Client: How does a binder grip a site where greasy side chains lie among charged ones, covering the grease without leaving a buried charge unpaired? My target is a DUF1934 domain-containing protein, and my binder is a nanobody.

Target: MKIRMRNTIQFDEQLEVIDQLYDVEVHEKGDYSYLLFYNEEKEKVVIKFHGQELVMSRFSNPKTIMRFLKDSDSLAYIPTPMGMQEFIIQTNRYQVDGQKIELDYQLQNQEGHPFASYQLEITWG

Starting nanobody: QVQLQESGGGLVQAGGSLRLSCAASGTIRSAFYIGWYRQAPGKERELVASILFREIINYADSVKGRFTISRDNAKNTVYLQMNSLKPEDTAVYYCAVSFTGDILSYEKHLYWGQGTQVTVSS

In silico complex, binder last:
């Protein structure tokens, strides 16, 4: 079973597309679905989601966490060489339809100023 | 491929100033991440100053208030202004850039310069 993660990144007039394919395990527990895979660095990645929320955790050292909420802002915790960085996530679109997730979001600094936009499509099967 | 070349290092007395430059063979305007790193003898390379997405500027605590990172897109150059230099600042200084906007992996796709030596005497 494969997961495909296609992320279109927009910054100023620049456009970058990152398209990645991994082996995935799919689990259901309670109201949540789980997508488990290993990235190119062999780090475990867990996507935990339902129709209103998606949490992506990368088990790096320290751990990366990005939380997406359909109707409100949320937080990303991302390790950097200067320590953990906290960014505001504004989710502009979150749709789950069968084995497809469409997630459009912006990252903002702590003053709420957006600096990067992402269109992420996740498919599995 | 992008090539980076540092310059502006040298010998300076404590309390003095140096301005490091990093010239890029590709356009620095497209860089999502720009960092200055240093490595002293017998120590691991450490990040000194960085710009992420042109807006997020960070400094190591040891240089905060003394060093300033900047860039000049017209000259395709990145700078590190180093003021009030101390003997502890003695190191080889490297510039690094990333051209990916992937917030999760930009640090893993760095282009590095050759390094420039900074020596601060007492």
């Amino acid at each position: 079973m494969k997961i495909r993660m296609r992320n279109t990144i927009q910054f100023d007039e620049q456009l970058e597309v990152i398209d990645q394919l991994y082996d995935v395990e799919v689990h259901e527990k309670g109201d949540y679905s789980y997508l488990l895979f290993y990235n190119e660095e062999k780090e475990k990645v867990v996507i935990k989601f339902h129709g209103q929320e998606l949490v992506m955790s990368r088990f790096s050292n320290p751990k990366t966490i990005m939380r997406f909420l359909k109707d409100s802002d949320s937080l990303a915790y991302i390790p950097t060489p200067m320590g953990m960085q906290e960014f505001i996530i504004q989710t502009n679109r979150y749709q789950v339809d069968g084995q497809k997730i469409e997630l459009d979001y912006q990252l903002q600094n702590q003053e709420g100023h957006p600096f990067a936009s992402y269109q992420l499509e996740i498919t599995w099967g | 491929q992008v090539q980076l070349q540092e310059s502006g290092g040298g010998l300076v007395q404590a309390g003095g100033s140096l301005r490091l430059s990093c010239a890029a063979s590709g356009t620095i305007r497209s860089a999502f991440y720009i960092g200055w790193y240093r490595q002293a003898p017998g120590k691991e390379r450490e990040l000194v100053a960085s710009i992420l997405f042109r807006e997020i500027i960070n400094y190591a605590d040891s240089v905060k208030g003394r060093f300033t990172i900047s860039r000049d897109n017209a000259k395709n150059t990145v700078y590190l202004q180093m003021n009030s230099l101390k003997p502890e600042d003695t190191a080889v200084y490297y510039c690094a850039v990333s051209f990916t906007g992937d917030i999760l992996s930009y640090e893993k796709h760095l282009y590095w310069g050759q390094g420039t030596q900074v020596t601060v005497s007492s």

Consultant: That depends on both chemistry and fit. All structures and binding effects here are computed predictions, not laboratory measurements. Numbering runs sequentially along each chain, with no antibody scheme.

Client: Is this binder improved by aspartate in place of Glu55 and histidine in place of Thr100?

Consultant: It appears not; predicted binding worsens. Glu55 in CDR2 hydrogen-bonds to target His113, and Thr100 in CDR3 to target Glu16. A shorter acid and a bulkier ring may miss those partners, but the variant has no reliable pose to check.

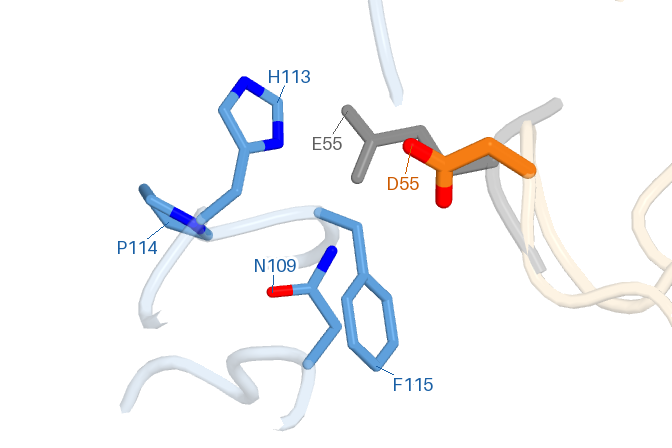
Aspartate in place of Glu55 near target His113 and Phe115, with the old side chain gray, the new one orange and target residues blue. These views use one predicted model apiece and draw its polar contacts as dashes; the text goes by what most predictions agree on, which may be fewer bonds.

Client: Would isoleucine in place of Arg54 and lysine in place of Glu55 be expected to raise or lower binding?

Consultant: Lower it, most likely. Ile54 lies against target Asp12 without arginine's salt bridge, and Lys55 gives up the His113 bond, only grazing target Asn109. Either loss could contribute.

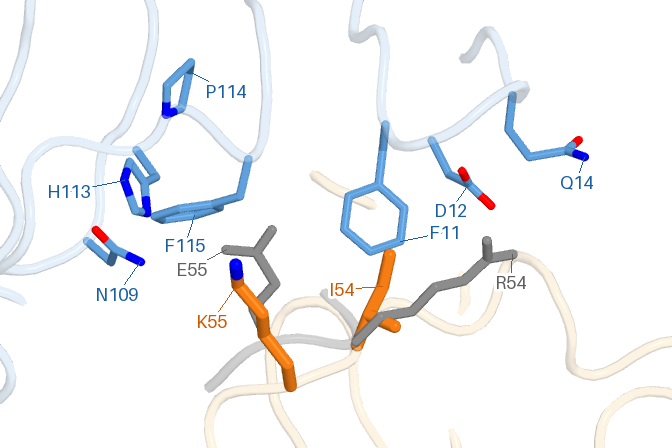
Isoleucine in place of Arg54 and lysine in place of Glu55, near target Asp12, Asn109 and His113.

Client: Could tyrosine in place of Gly101 and aspartate in place of Leu104 give a tighter hold?

Consultant: No, a far looser hold is predicted, with no dependable pose. In the current lead, Gly101's backbone bonds to target Glu16 and Tyr118, while Leu104 touches target Met66. A ring may crowd the first spot, and a charge may suit the second poorly.

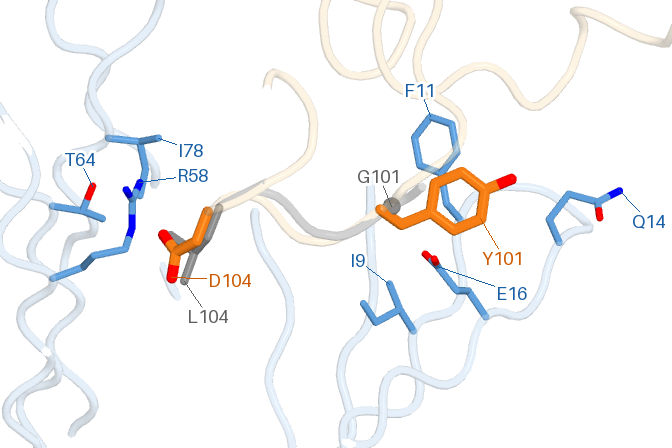
Tyrosine in place of Gly101 and aspartate in place of Leu104, near target Glu16 and Arg58.

Client: Is the variant with glycine in place of Asp102 and arginine in place of Leu104 worse than the current lead?

Consultant: Yes, far worse in the prediction, and its pose is uncertain. Asp102 normally rests on target Ile18, and Leu104's backbone bonds to target Arg58. Glycine may slacken the loop, while the new arginine could repel the target's.

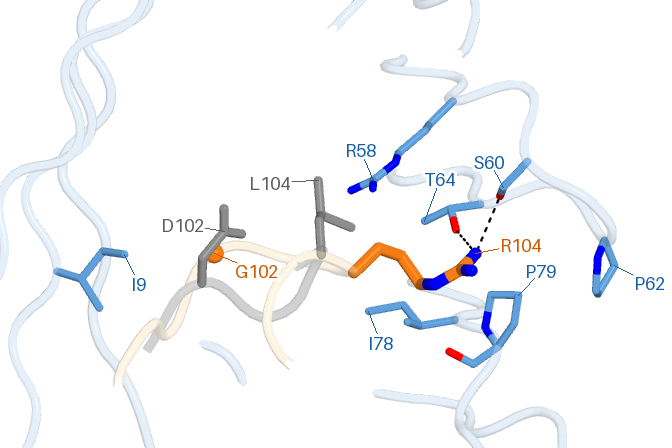
Glycine in place of Asp102 and arginine in place of Leu104, near target Ile9 and Arg58.

Client: Is the binder improved by tyrosine in place of Gly101 and valine in place of Ile103?

Consultant: It appears not; modelled binding weakens. The pose shifts: Tyr101 takes over target Ile78 and Leu107 from Ile103, while Val103 moves to target Met56 and Met66. Glycine's backbone bonds vanish, and the new packing apparently fails to compensate.

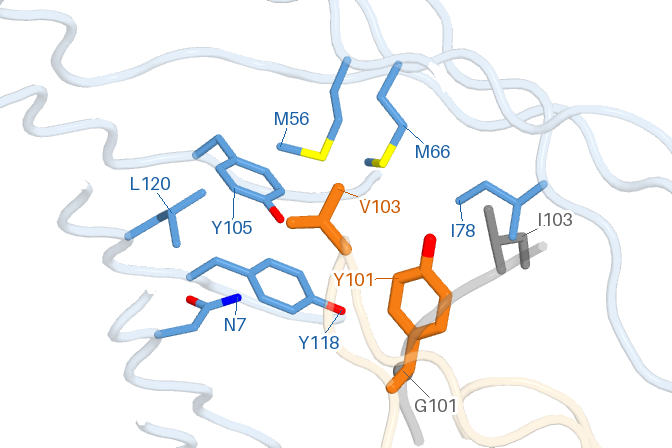
Tyrosine in place of Gly101 and valine in place of Ile103, near target Met56, Met66 and Ile78, with the old binder laid onto the new pose.

Client: Should asparagine in place of Ser30 and glycine in place of Arg54 raise or lower binding?

Consultant: Lower it, most likely. In CDR1, Asn30 touches target Gln14 but lacks Ser30's backbone bond to it. Gly54 forfeits the Asp12 salt bridge and barely reaches target Phe11. This trial cannot separate the two effects.

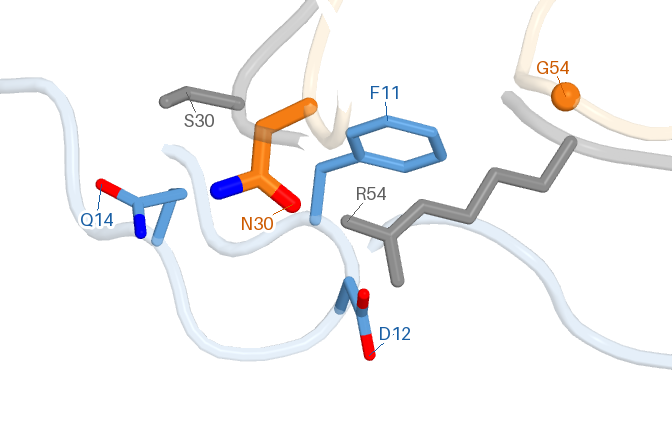
Asparagine in place of Ser30 and glycine in place of Arg54, near target Phe11, Asp12 and Gln14.

Client: Could glycine in place of Arg54 and asparagine in place of His109 tighten the hold?

Consultant: Yes, a tighter hold is predicted, making this the current lead. The salt bridge goes again, but the retained Ser30 now bonds to target Asp12, perhaps standing in for arginine, and Glu55 bonds to target Asn109. Binder position 109 makes no lasting contact before or after, so neither mutation can take sole credit.

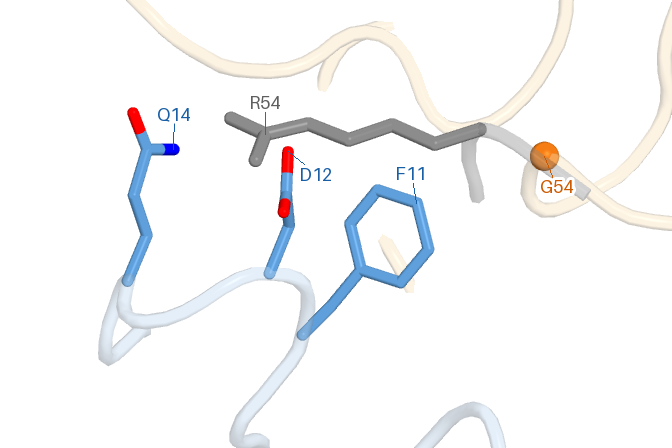
Glycine in place of Arg54, near target Phe11, Asp12 and Gln14.

Client: Is the variant with phenylalanine in place of Leu52 and leucine in place of Asn58 a worse binder?

Consultant: Yes, it is predicted to be worse. In CDR2, Phe52 keeps leucine's contact with target Thr80 but loses Phe87, and Leu58 only brushes the target's Met82, which asparagine lies against. Ser30 also loses its hydrogen bonds, suggesting a wider disturbance.

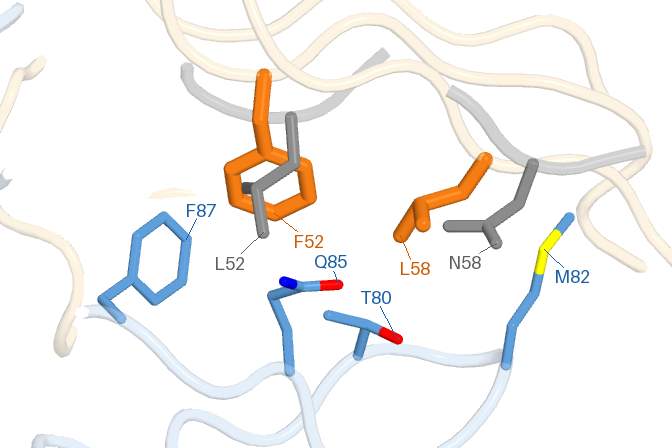
Phenylalanine in place of Leu52 and leucine in place of Asn58, near target Thr80, Met82 and Phe87.

Client: Is the binder improved by alanine in place of Leu104 and leucine in place of Glu107?

Consultant: It appears so in the model, and both carry forward. Ala104 still touches target Arg58, though its backbone bond and the contact with target Met56 go. The binder's new Leu107 trades a salt bridge with Arg58 for packing against target Thr80 and Pro81. Covering that surface may be worth more than the ion pair, though the mutations are only seen together.

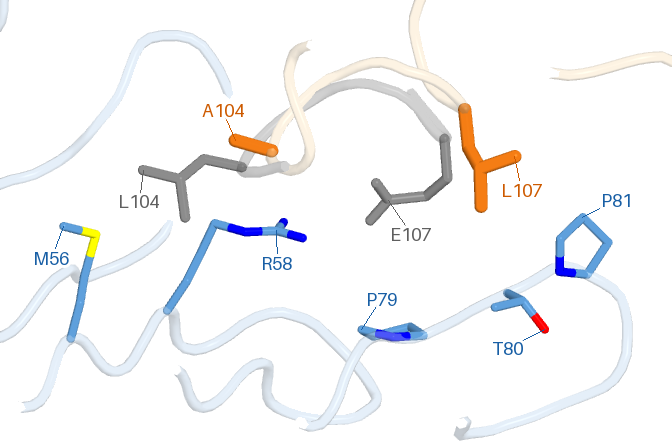
Alanine in place of Leu104 and leucine in place of Glu107, near target Arg58, Thr80 and Pro81.

Client: Would proline in place of Ser30 and alanine in place of Thr100 raise or lower expected binding?

Consultant: Lower it greatly, most likely. Both hydroxyls disappear, along with their bonds to target Asp12 and Glu16. The binder shifts, Gly101 lets go of Glu16, and framework Leu47 leaves target Pro81 and Met82. Those small polar groups may help hold the pose.

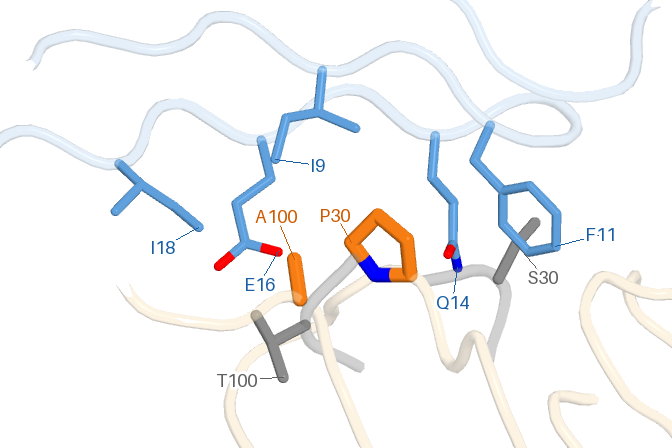
Proline in place of Ser30 and alanine in place of Thr100, near target Phe11, Gln14 and Glu16, with the old binder laid onto the new pose.

Client: Could glycine in place of Leu52 and tyrosine in place of Phe99 strengthen the hold?

Consultant: No, the predicted hold is much looser, and no convincing pose emerges. Leu52 sits against target Thr80, whereas Phe99 hardly meets target Glu16. Removing the leucine could leave a cavity, but that is an inference.

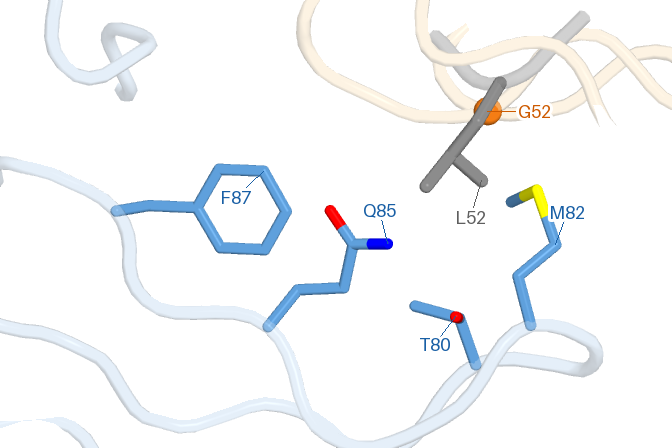
Glycine in place of Leu52, near target Thr80, Met82 and Phe87.

Client: Is the variant with asparagine in place of Ser30 and glycine in place of Leu52 worse than the current lead?

Consultant: Yes, much worse by prediction, again without a trustworthy pose. Serine's bond to target Asp12 and leucine's contact with Thr80 are both at stake. Each mutation has now featured in two setbacks, though never alone.

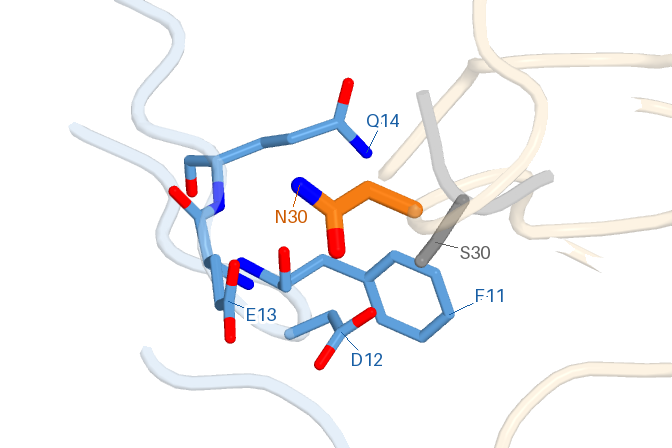
Asparagine in place of Ser30, near target Asp12 and Gln14, with the variant laid onto the earlier design's pose.

Client: Is the binder improved by arginine in place of Asn58 and isoleucine in place of Tyr106?

Consultant: It appears not; predicted binding falls sharply. The arginine keeps asparagine's contact with target Met82, but Ile106 has no steady contact, whereas tyrosine hydrogen-bonds to the backbone of target Pro79. That loss may outweigh the packing gained elsewhere in CDR2.

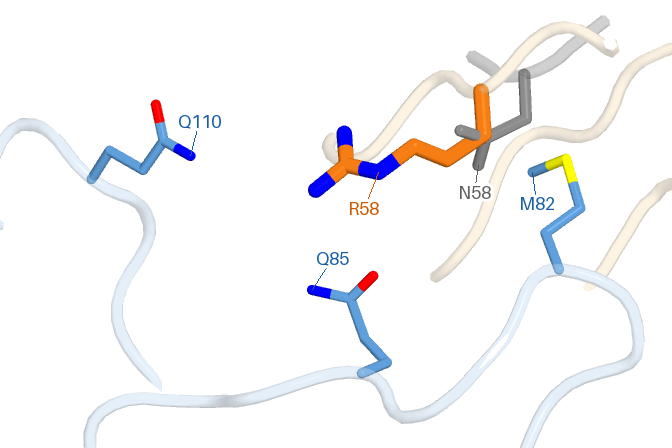
Arginine in place of Asn58, near target Met82 and Gln85.

Client: Should leucine in place of Glu55 and methionine in place of Gly101 raise or lower binding?

Consultant: Lower it a great deal, most likely. Leu55 swaps the bond to target Asn109 for contact with Phe115. Met101 spreads along the target from Ile9 to Glu16, keeping the backbone bond to Glu16 but losing the one to Tyr118. Extra contact seems a poor substitute for those bonds.

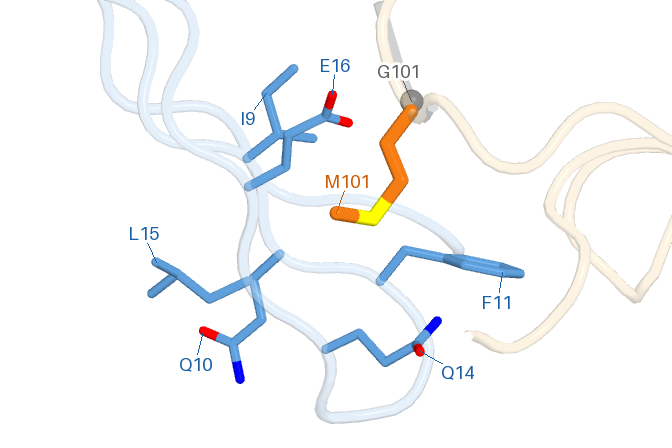
Methionine in place of Gly101, near target Ile9, Phe11 and Glu16.

Client: Could leucine in place of Phe32 and phenylalanine in place of Leu52 give a tighter hold?

Consultant: No, a far looser one is expected. Leu32 meets target Phe115 rather than Phe11, giving up an aromatic pairing, while Phe52 adds target Gln85 to Thr80. Binder Glu55 also nears target Glu111, so repulsion may contribute.

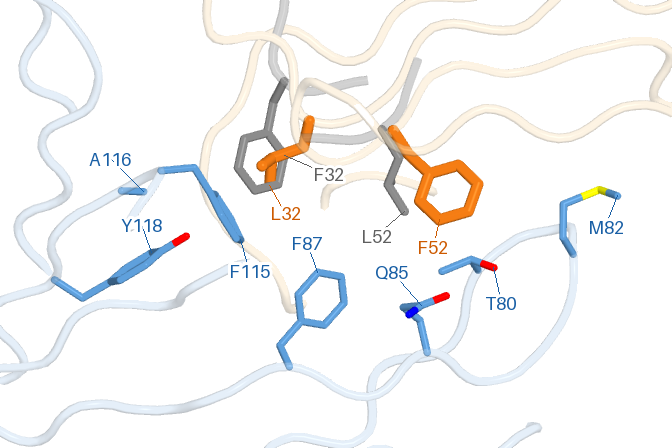
Leucine in place of Phe32 and phenylalanine in place of Leu52, near target Thr80, Gln85 and Phe115.

Client: Is the variant with phenylalanine in place of Leu52 and glycine in place of Phe53 a worse binder?

Consultant: No, it is predicted to be better, and becomes the current lead. Phe52 keeps target Thr80 and takes over Phe87 and Phe115 from the departed Phe53, while binder Ile56 also reaches Phe115. Both earlier Phe52 variants retain Phe53, so the new ring may need the room that glycine frees.

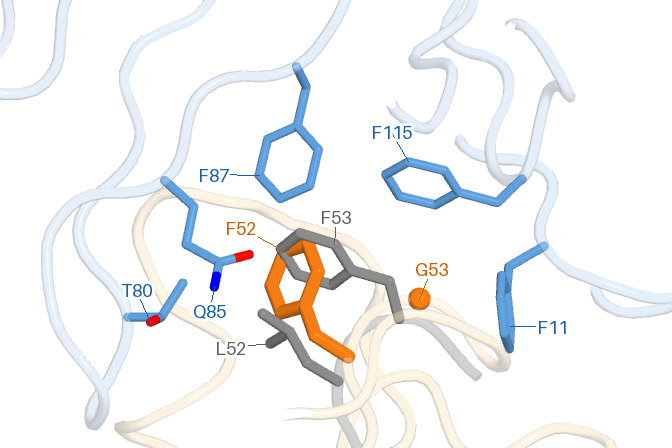
Phenylalanine in place of Leu52 and glycine in place of Phe53, near target Thr80, Phe87 and Phe115.

Client: Is the binder improved by tyrosine in place of Asn58 and asparagine in place of Thr100?

Consultant: It appears not; computed binding worsens greatly. Tyr58 stays against target Met82 but drops the hydrogen bond to Gln85, and Asn100 loses threonine's bond to target Glu16. Both newcomers are polar, so geometry probably matters as much as polarity.

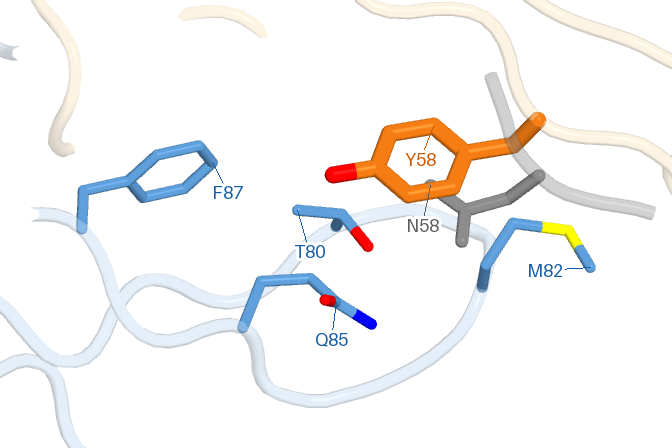
Tyrosine in place of Asn58, near target Met82 and Gln85.

Client: Which design comes out best overall?

Consultant: The one carrying Phe52, Gly53, Gly54, Ala104, Leu107 and Asn109. It is predicted to bind far better than the starting nanobody, with a confidently modelled interface.

Its sequence: QVQLQESGGGLVQAGGSLRLSCAASGTIRSAFYIGWYRQAPGKERELVASIFGGEIINYADSVKGRFTISRDNAKNTVYLQMNSLKPEDTAVYYCAVSFTGDIASYLKNLYWGQGTQVTVSS

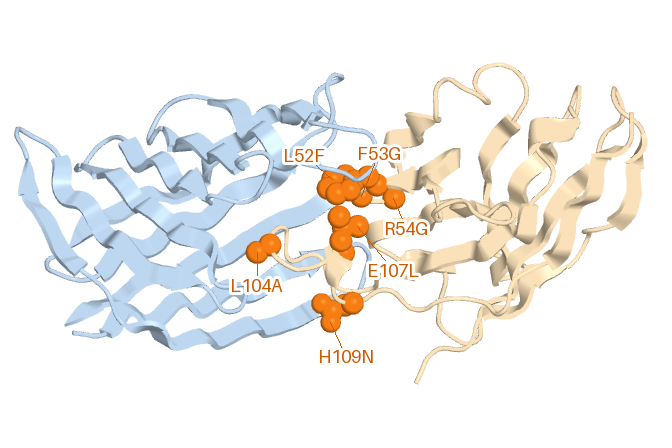
The final complex, with the target pale blue, the binder pale orange and side chains that differ from the start as orange spheres.

Client: What does this target want from a binder?

Consultant: The predictions favor nonpolar cover framed by well-placed hydrogen bonds. Binder Phe32, Phe52 and Ile56 cover the target's Phe11, Phe87 and Phe115, with glycine at 53 apparently making room. Ile103 meets target Ile78 and Leu107, while the binder's Leu47 and Leu107 meet Pro81.

For polar partners, they favor Ser30 for target Asp12 and Gln14, Glu55 for Asn109, Asn58 for Gln85, and Thr100 for Glu16. They also favor keeping Tyr106, and Gly101 with its backbone bonds to target Glu16 and Tyr118.

They disfavor bulk at binder position 101, charge at 104, glycine at 52, and trading hydrogen bonds for extra packing at 55 or 100, whereas the original salt bridges from 54 and 107 look dispensable. Because the mutations come in pairs, each single-position preference remains an inference.